User: The target is tetratricopeptide repeat protein 1 from Baetidae.

Target sequence: MDSFTEAESSRKAGMGEEETKKEEDSYESGEEGEGAAGVSEEEAPKEEEPSGQDDSEWSQQHREEVHLEVLQIKEEANKQFKEGLWEDAAAGYGRGLQLCPRSMAKDLAILHANRAAALLKVALVDEAIKDCDKAVKLDPKYVRALARRAGAYETKEKLDEALEDWKQVLEIDPDHREARAAVHRLPGEINERNEKLKSEMIDKLKGLGDMILRPFNLSTNNFKLTPNEAGGYSVQFEK

Starting binder: QQEKYFKEIQRLYLEIERKAKEMLEKYEERRRRRRDGGDEEEEEEDREEYKREIERVFAKVGELFEKFDEADAERREEQRR

Predicted structure:
């Protein structure tokens, strides 16, 4: 379990210090989009190019040598994170991702999750979510990445997506305190938001109704809708 | 999901809004063209057609409300889990 996420999920008041202590775990991930056929619509990236180097033909010894280099890069980025050098840390995790053997999925997943943490520190929330997506794809039960993505979704006001991720955290770790609090809290917040949207839409519809009723000197307060046999409504004017 | 739900509701509203504005504009344009209002039977026909269009718009509003209710029911079922 990545100690960075556990500290963050259980103690947020001290921000950063416990998070950085727990970044020492490692695993792997990755992919990258390619400019394939179907070319020019591609501001929607197609499949992203995988993170890491294709190591399918590497010797085991070469893979381990590169892995050790990746671990050194990660440790330096962790140090930069602890010092509050968030952008430098993110760049360091990025270098680790470029170098890491593609077959080392757990190392890649940790590098992605750690880069997401650094990106959140500098308010690059969408980029952090992308990194969490890659971490979760590589390790679907990565509690820390899921929790980090859920928090990022809340910052984006994507409450349904956040709730889904928090529920998944609880399926893996039922005692996860931040996830339990969120699953208790978010349904009410979602209900309130949906009721507000409904109320705003009702007000707009009353305005439209008043507009089209004006030639009859009526408002939505002067008429009554009754269901008819076709499943629609008939209008009766009241005075 | 939340963003998708709101976009679908908003799309339906915009369709209703467009229809309402078009029907009102058409009705008022026909009244202006008659100027003197000399053809009472034609005016009554326009008025009855306008009423039918009002009913169609409100039927669409009913469909929008059903979509709210469906979304609420789905959310409550998911939250019960």
């Amino acid at each position: 379990m990545d100690s960075f996420t556990e500290a963050e999920s259980s103690r947020k008041a001290g921000m950063g210090e416990e998070e950085t202590k727990k970044e020492e775990d490692s695993y792997e991930s990755g992919e990258e989009g390619e400019g394939a056929a179907g070319v020019s619509e591609e501001e929607a990236p197609k499949e992203e190019e995988p993170s890491g180097q294709d190591d399918s033909e590497w010797s085991q010894q070469h893979r381990e040598e590169v892995h050790l280099e990746v671990l050194q890069i990660k440790e330096e980025a962790n140090k930069q994170f602890k010092e509050g050098l968030w952008e430098d840390a993110a760049a360091g995790y990025g270098r680790g991702l470029q170098l890491c053997p593609r077959s080392m999925a757990k190392d890649l997943a940790i590098l992605h999750a750690n880069r997401a943490a650094a990106l959140l520190k500098v308010a690059l929330v969408d980029e952090a979510i992308k990194d969490c997506d890659k971490a979760v794809k590589l390790d679907p039960k990565y509690v820390r990445a899921l929790a980090r993505r859920a928090g990022a979704y809340e910052t984006k006001e994507k409450l349904d997506e956040a709730l889904e991720d928090w529920k998944q955290v609880l399926e893996i770790d039922p005692d996860h305190r931040e996830a339990r609090a969120a699953v208790h809290r978010l349904p009410g917040e979602i209900n309130e938001r949906n009721e507000k949207l409904k109320s705003e839409m009702i007000d707009k519809l009353k305005g439209l109704g008043d507009m089209i009723l004006r030639p009859f000197n009526l408002s939505t307060n002067n008429f009554k809708l009754t269901p008819n046999e076709a499943g629609g409504y008939s209008v009766q004017f009241e005075k | 999901q939340q963003e998708k739900y709101f976009k679908e509701i908003q799309r339906l509203y915009l369709e209703i809004e467009r229809k309402a504005k078009e029907m009102l504009e058409k009705y008022e344009e026909r009244r202006r063209r008659r100027r003197d209002g000399g053809d009472e039977e034609e005016e009554e026909e326009d008025r009855e057609e306008y009423k039918r269009e009002i009913e169609r718009v409100f039927a669409k509003v009913g469909e929008l409300f059903e979509k709210f209710d469906e979304a609420d029911a789905e959310r409550r079922e998911e939250q019960r889990r």

Advisor: All structures and outcomes here come from computational predictions of the interface, not from measurements.

User: What does F58Y/G62A/D72E do to the binder?

Advisor: This mutant is predicted to bind far worse. At the start, binder F58 lies against target G209, I212, F223 and V235, G62 grazes Y233, and D72 sits near the like-charged E195. The mutant cannot be placed reliably, so no single replacement can be blamed.

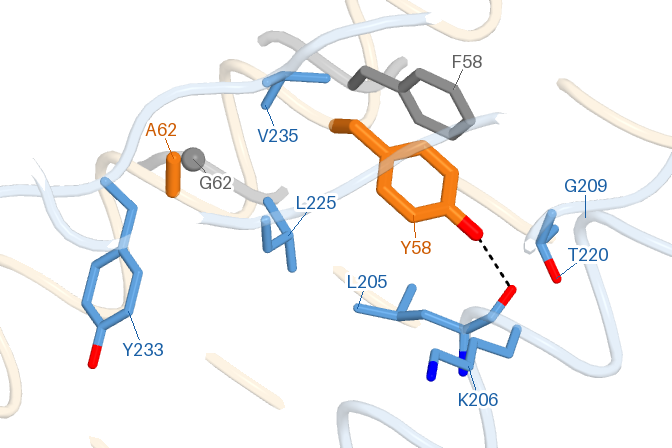
F58Y and G62A near target G209, Y233 and V235, with old side chains gray, new ones orange and target residues blue. Here and below, any dashes link polar atoms that lie close in one sampled model; the discussion ignores those that don't recur across predictions.

User: And L14D?

Advisor: Predicted binding is about the same. Neither leucine nor aspartate at this first-helix position makes steady contact with the target, so the starting design stays.

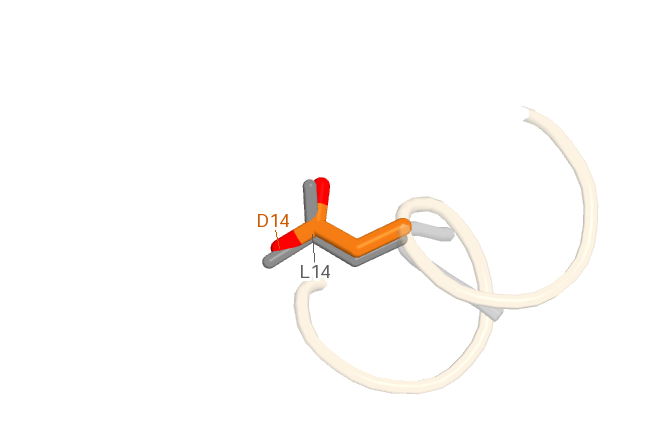
L14D, with no target residue close enough to draw.

User: What about Q1D/A20G?

Advisor: The pair is predicted to bind worse. Binder Q1 has no steady partner, while A20 brushes target M211 and I212. The new pose is uncertain, though glycine could loosen the first helix.

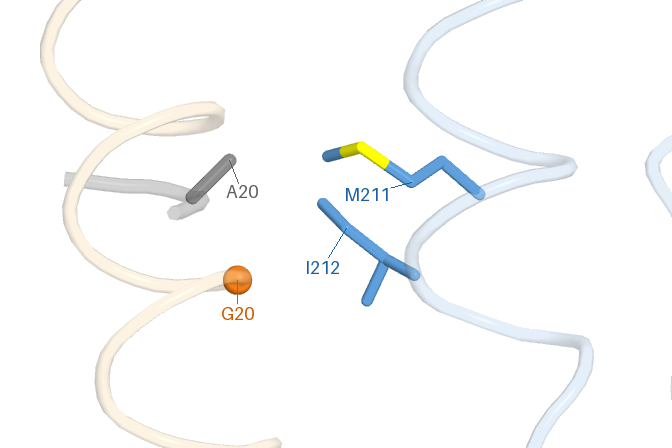
A20G beside target M211 and I212.

User: How does Q1K/E17P fare?

Advisor: It is predicted to bind worse. Position 1 still has no steady contact, and P17 meets target L208 as E17 does, but the binder shifts. Its I9 and Q10 gain target M201, while K21 and L24 lose M211. Proline may distort the helix, although it is not tested alone.

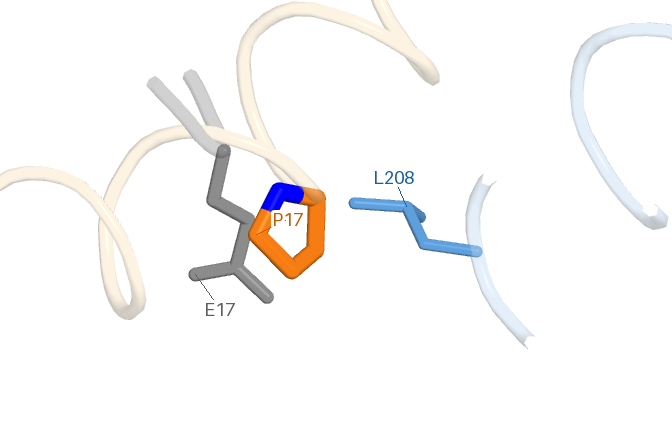
E17P beside target L208.

User: What happens with L24T/R81E?

Advisor: Predicted binding is worse. Binder L24 rests on target M211 and P215, and the terminal R81 only grazes K167. A smaller, polar threonine may cover that nonpolar patch poorly, but the mutant has no reliable pose to confirm it.

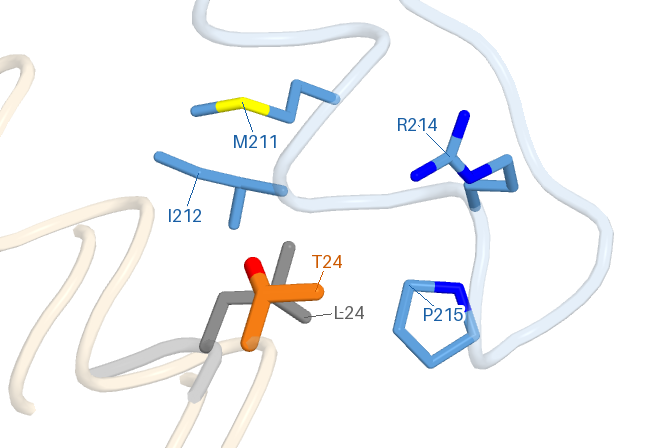
L24T near target M211, I212 and P215.

User: And V57F?

Advisor: This mutant is predicted to bind better and becomes the current lead. In the binder's second helix, V57 touches only target I212, whereas F57 also reaches L208 and G209. Glycine has no side chain, so the ring probably fills a hollow that valine leaves open. Binder M23 also gains contact with I212.

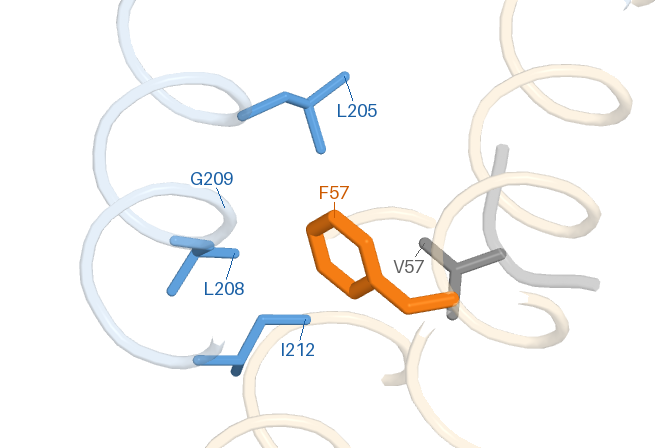
V57F among target L205, L208, G209 and I212.

User: What does Y13W/R47V do?

Advisor: It is predicted to bind far worse than the current lead. Binder W13 keeps the tyrosine's contacts with target K204, L205 and L208 but loses M201, while V47 touches F216 as arginine does. Binder F57 also loses G209, and F6 loses N194. The bulkier tryptophan may disturb the fit, but the two effects cannot be separated.

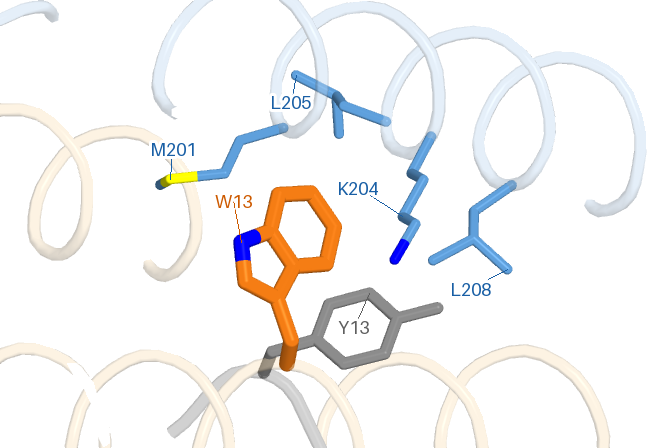
Y13W beside target M201, K204, L205 and L208.

User: What about F58Y alone?

Advisor: The prediction is worse binding. Either ring lies against target F223 and V235, and binder D72 even gains a hydrogen bond to N194, so the contacts do not explain the loss. The added hydroxyl may be poorly accommodated in such nonpolar surroundings.

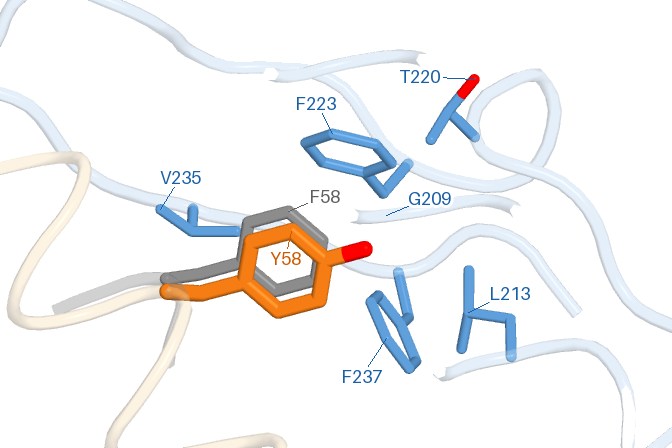
F58Y near target L213, F223 and V235.

User: And L24I/E55R/F57L?

Advisor: Together they are predicted to bind worse. Binder I24 keeps target M211 but trades P215 for I212. R55 reaches F237 and hydrogen-bonds to the backbone of K239, where glutamate has no steady contact. L57 loses L208 and G209 and only skims I212. That fits a need for the larger ring, without isolating it.

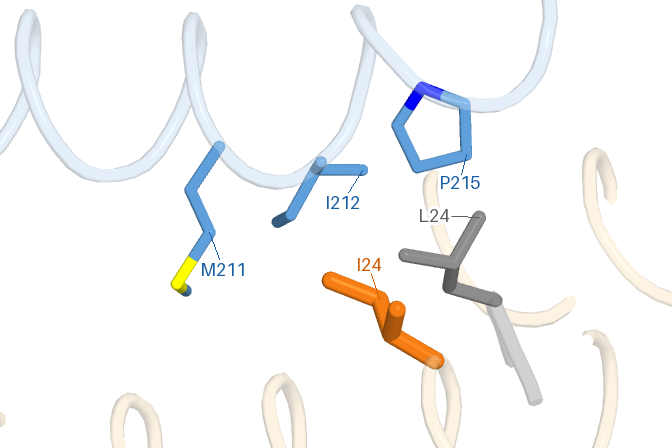
L24I near target M211, I212 and P215.

User: How does L14D/F65L do?

Advisor: It is predicted to bind better and becomes the current lead. Binder position 14 still has no steady partner. L65 keeps target I202 and Y233 but gives up the phenylalanine's contacts with K198 and L205. Elsewhere, binder F58 gains L213, while D72 and Q79 hydrogen-bond to N194 and D160. Since L14D alone is neutral in the starting design, F65L is the likelier cause, perhaps by letting the helix settle.

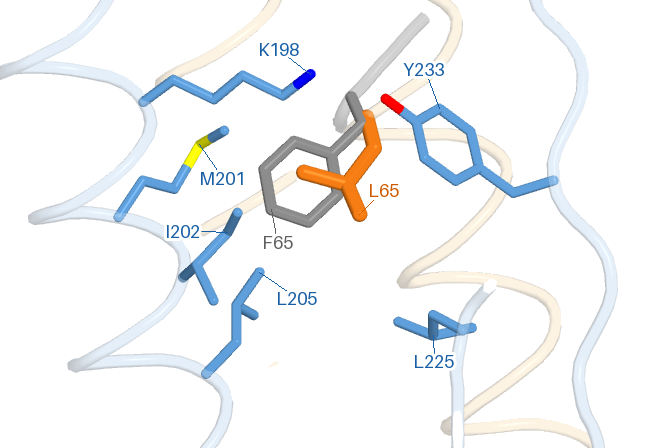
F65L among target K198, I202, L205 and Y233.

User: What about E3M/Q10F/L65V?

Advisor: Predicted binding is better, making this the current lead. E3M removes a negative charge near target E161, and F10 lies against L197, where glutamine has no steady contact. V65 only brushes K198 and I202, no longer reaching Y233, and binder D69 loses its hydrogen bond to Y233. Less repulsion and new nonpolar contact could both help, but no replacement can be credited individually.

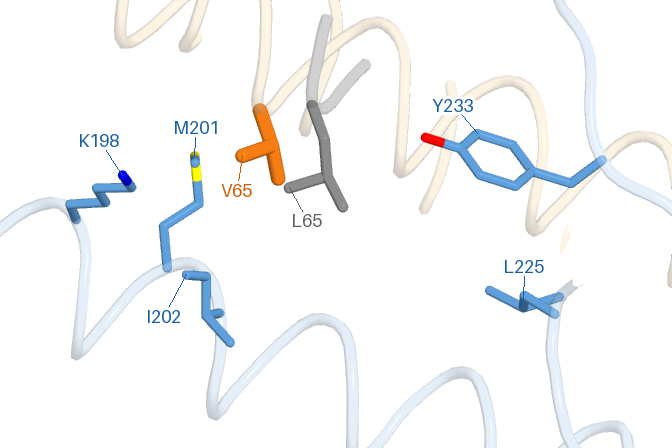
L65V near target K198, I202 and Y233.

User: And K7R?

Advisor: The prediction is essentially unchanged. Both side chains are positive and neither steadily touches the target, so the current lead stays.

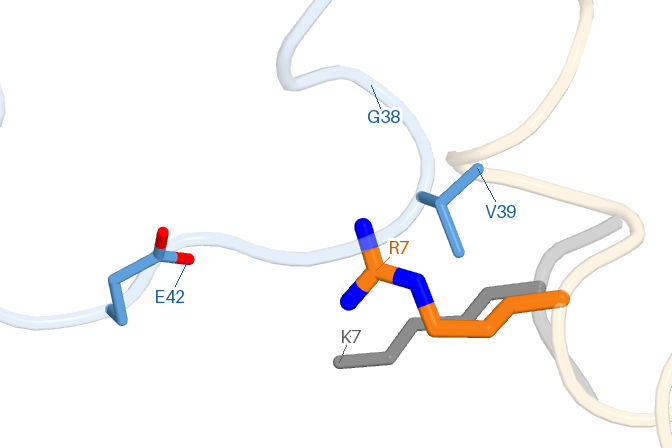
K7R with target G38, V39 and E42.

User: What does Q1Y/K7H do?

Advisor: It is predicted to bind about as well as the current lead, which stays. Y1 loses the glutamine's contact with target K158, position 7 remains free, and binder M3 picks up L197. These peripheral changes seem to matter little.

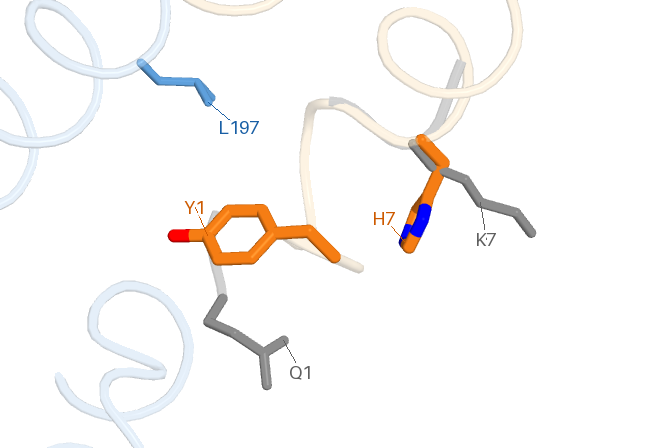
Q1Y and K7H with target L197, the old binder laid onto the new pose.

User: How about D72W?

Advisor: This one is predicted to bind worse. Binder D72 hydrogen-bonds to target N194 but sits near the negative E195. Tryptophan removes that repulsion, touches both residues and hydrogen-bonds to N191 instead. However, binder R75 loses I190 and its own bond to N191, though it gains a salt bridge to D160, and F10 loses L197. The large ring probably displaces useful contacts around this polar patch.

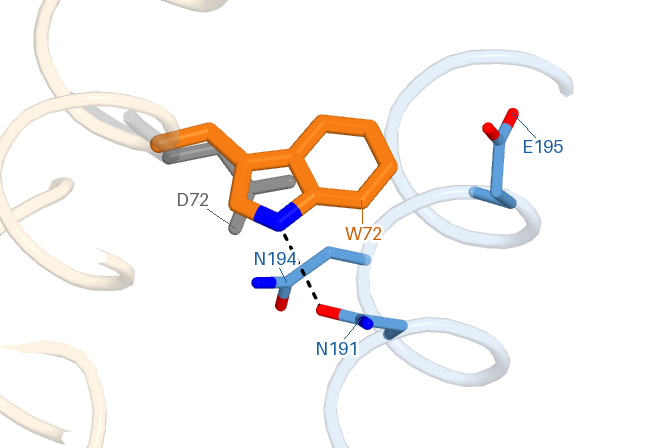
D72W beside target N191, N194 and E195.

User: And K4H?

Advisor: Predicted binding hardly changes, so it is not kept. Binder K4 only grazes target E164, and histidine has no steady partner. Binder R81 gains a salt bridge to E171 but also approaches the like-charged K167.

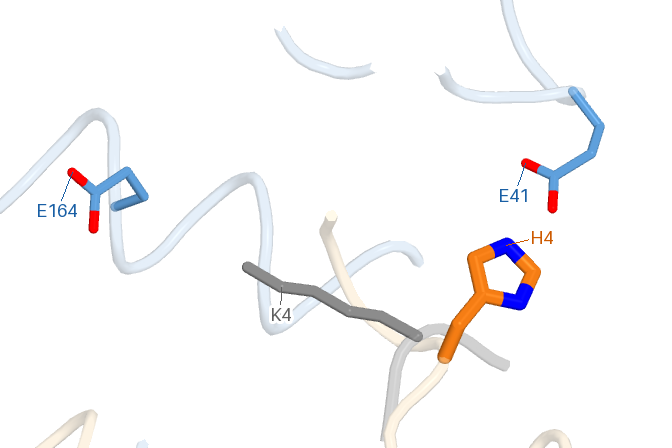
K4H with target E41 and E164.

User: What happens with Y13F/M23L/F58I?

Advisor: The mutant is predicted to bind far worse. Binder F13 keeps target K204, L205 and L208 and adds M201, but L23 loses I212 and only skims F216. I58 keeps F223 and gains F237 while losing G209, L213, T220 and L225. The binder shifts, and its F57 also comes off G209. Losing the ring at 58 is a plausible cause, though the other replacements may contribute.

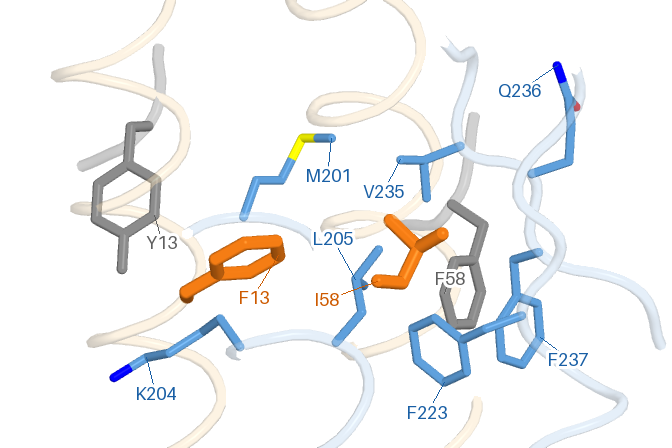
F58I and Y13F near target M201, K204, L205, F223 and F237.

User: Which design is best overall?

Advisor: It is the one carrying E3M/Q10F/L14D/V57F/F65V. It is predicted to bind far better than the start, with a confidently modelled interface.

Final binder: QQMKYFKEIFRLYDEIERKAKEMLEKYEERRRRRRDGGDEEEEEEDREEYKREIERFFAKVGELVEKFDEADAERREEQRR

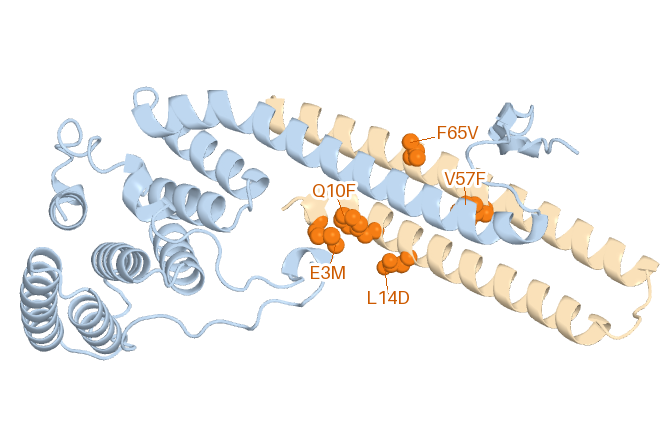
The final complex, with the target pale blue, the binder pale orange and side chains that differ from the start as orange spheres.

User: What does this target want from a binder?

Advisor: The predictions favor nonpolar coverage of the target's helical surface from L197 to F216. The clearest preferences are for phenylalanine at binder 57, over L208, G209 and I212, and at 58, against L213, F223 and L225. Binder Y13 covers K204, L205 and L208, while M23, L24, Y50 and I54 cover the stretch from M211 to F216. V61, L64 and F68 extend the coverage toward M201.

A smaller aliphatic residue at 65, phenylalanine at 10 and an uncharged residue at 3 also appear favorable, though only in combinations. The polar end is modelled with polar partners: binder D69 pairs with target K198, D72 with N194, R75 with N191 and Q79 with D160. Binder positions 4, 7 and 14 tolerate the replacements tried.

The predictions disfavor tyrosine at 58 and tryptophan at 72. With less certainty, they also argue against smaller side chains at 57 or 58, replacing Y13, L24 or M23, and putting glycine or proline within the first helix.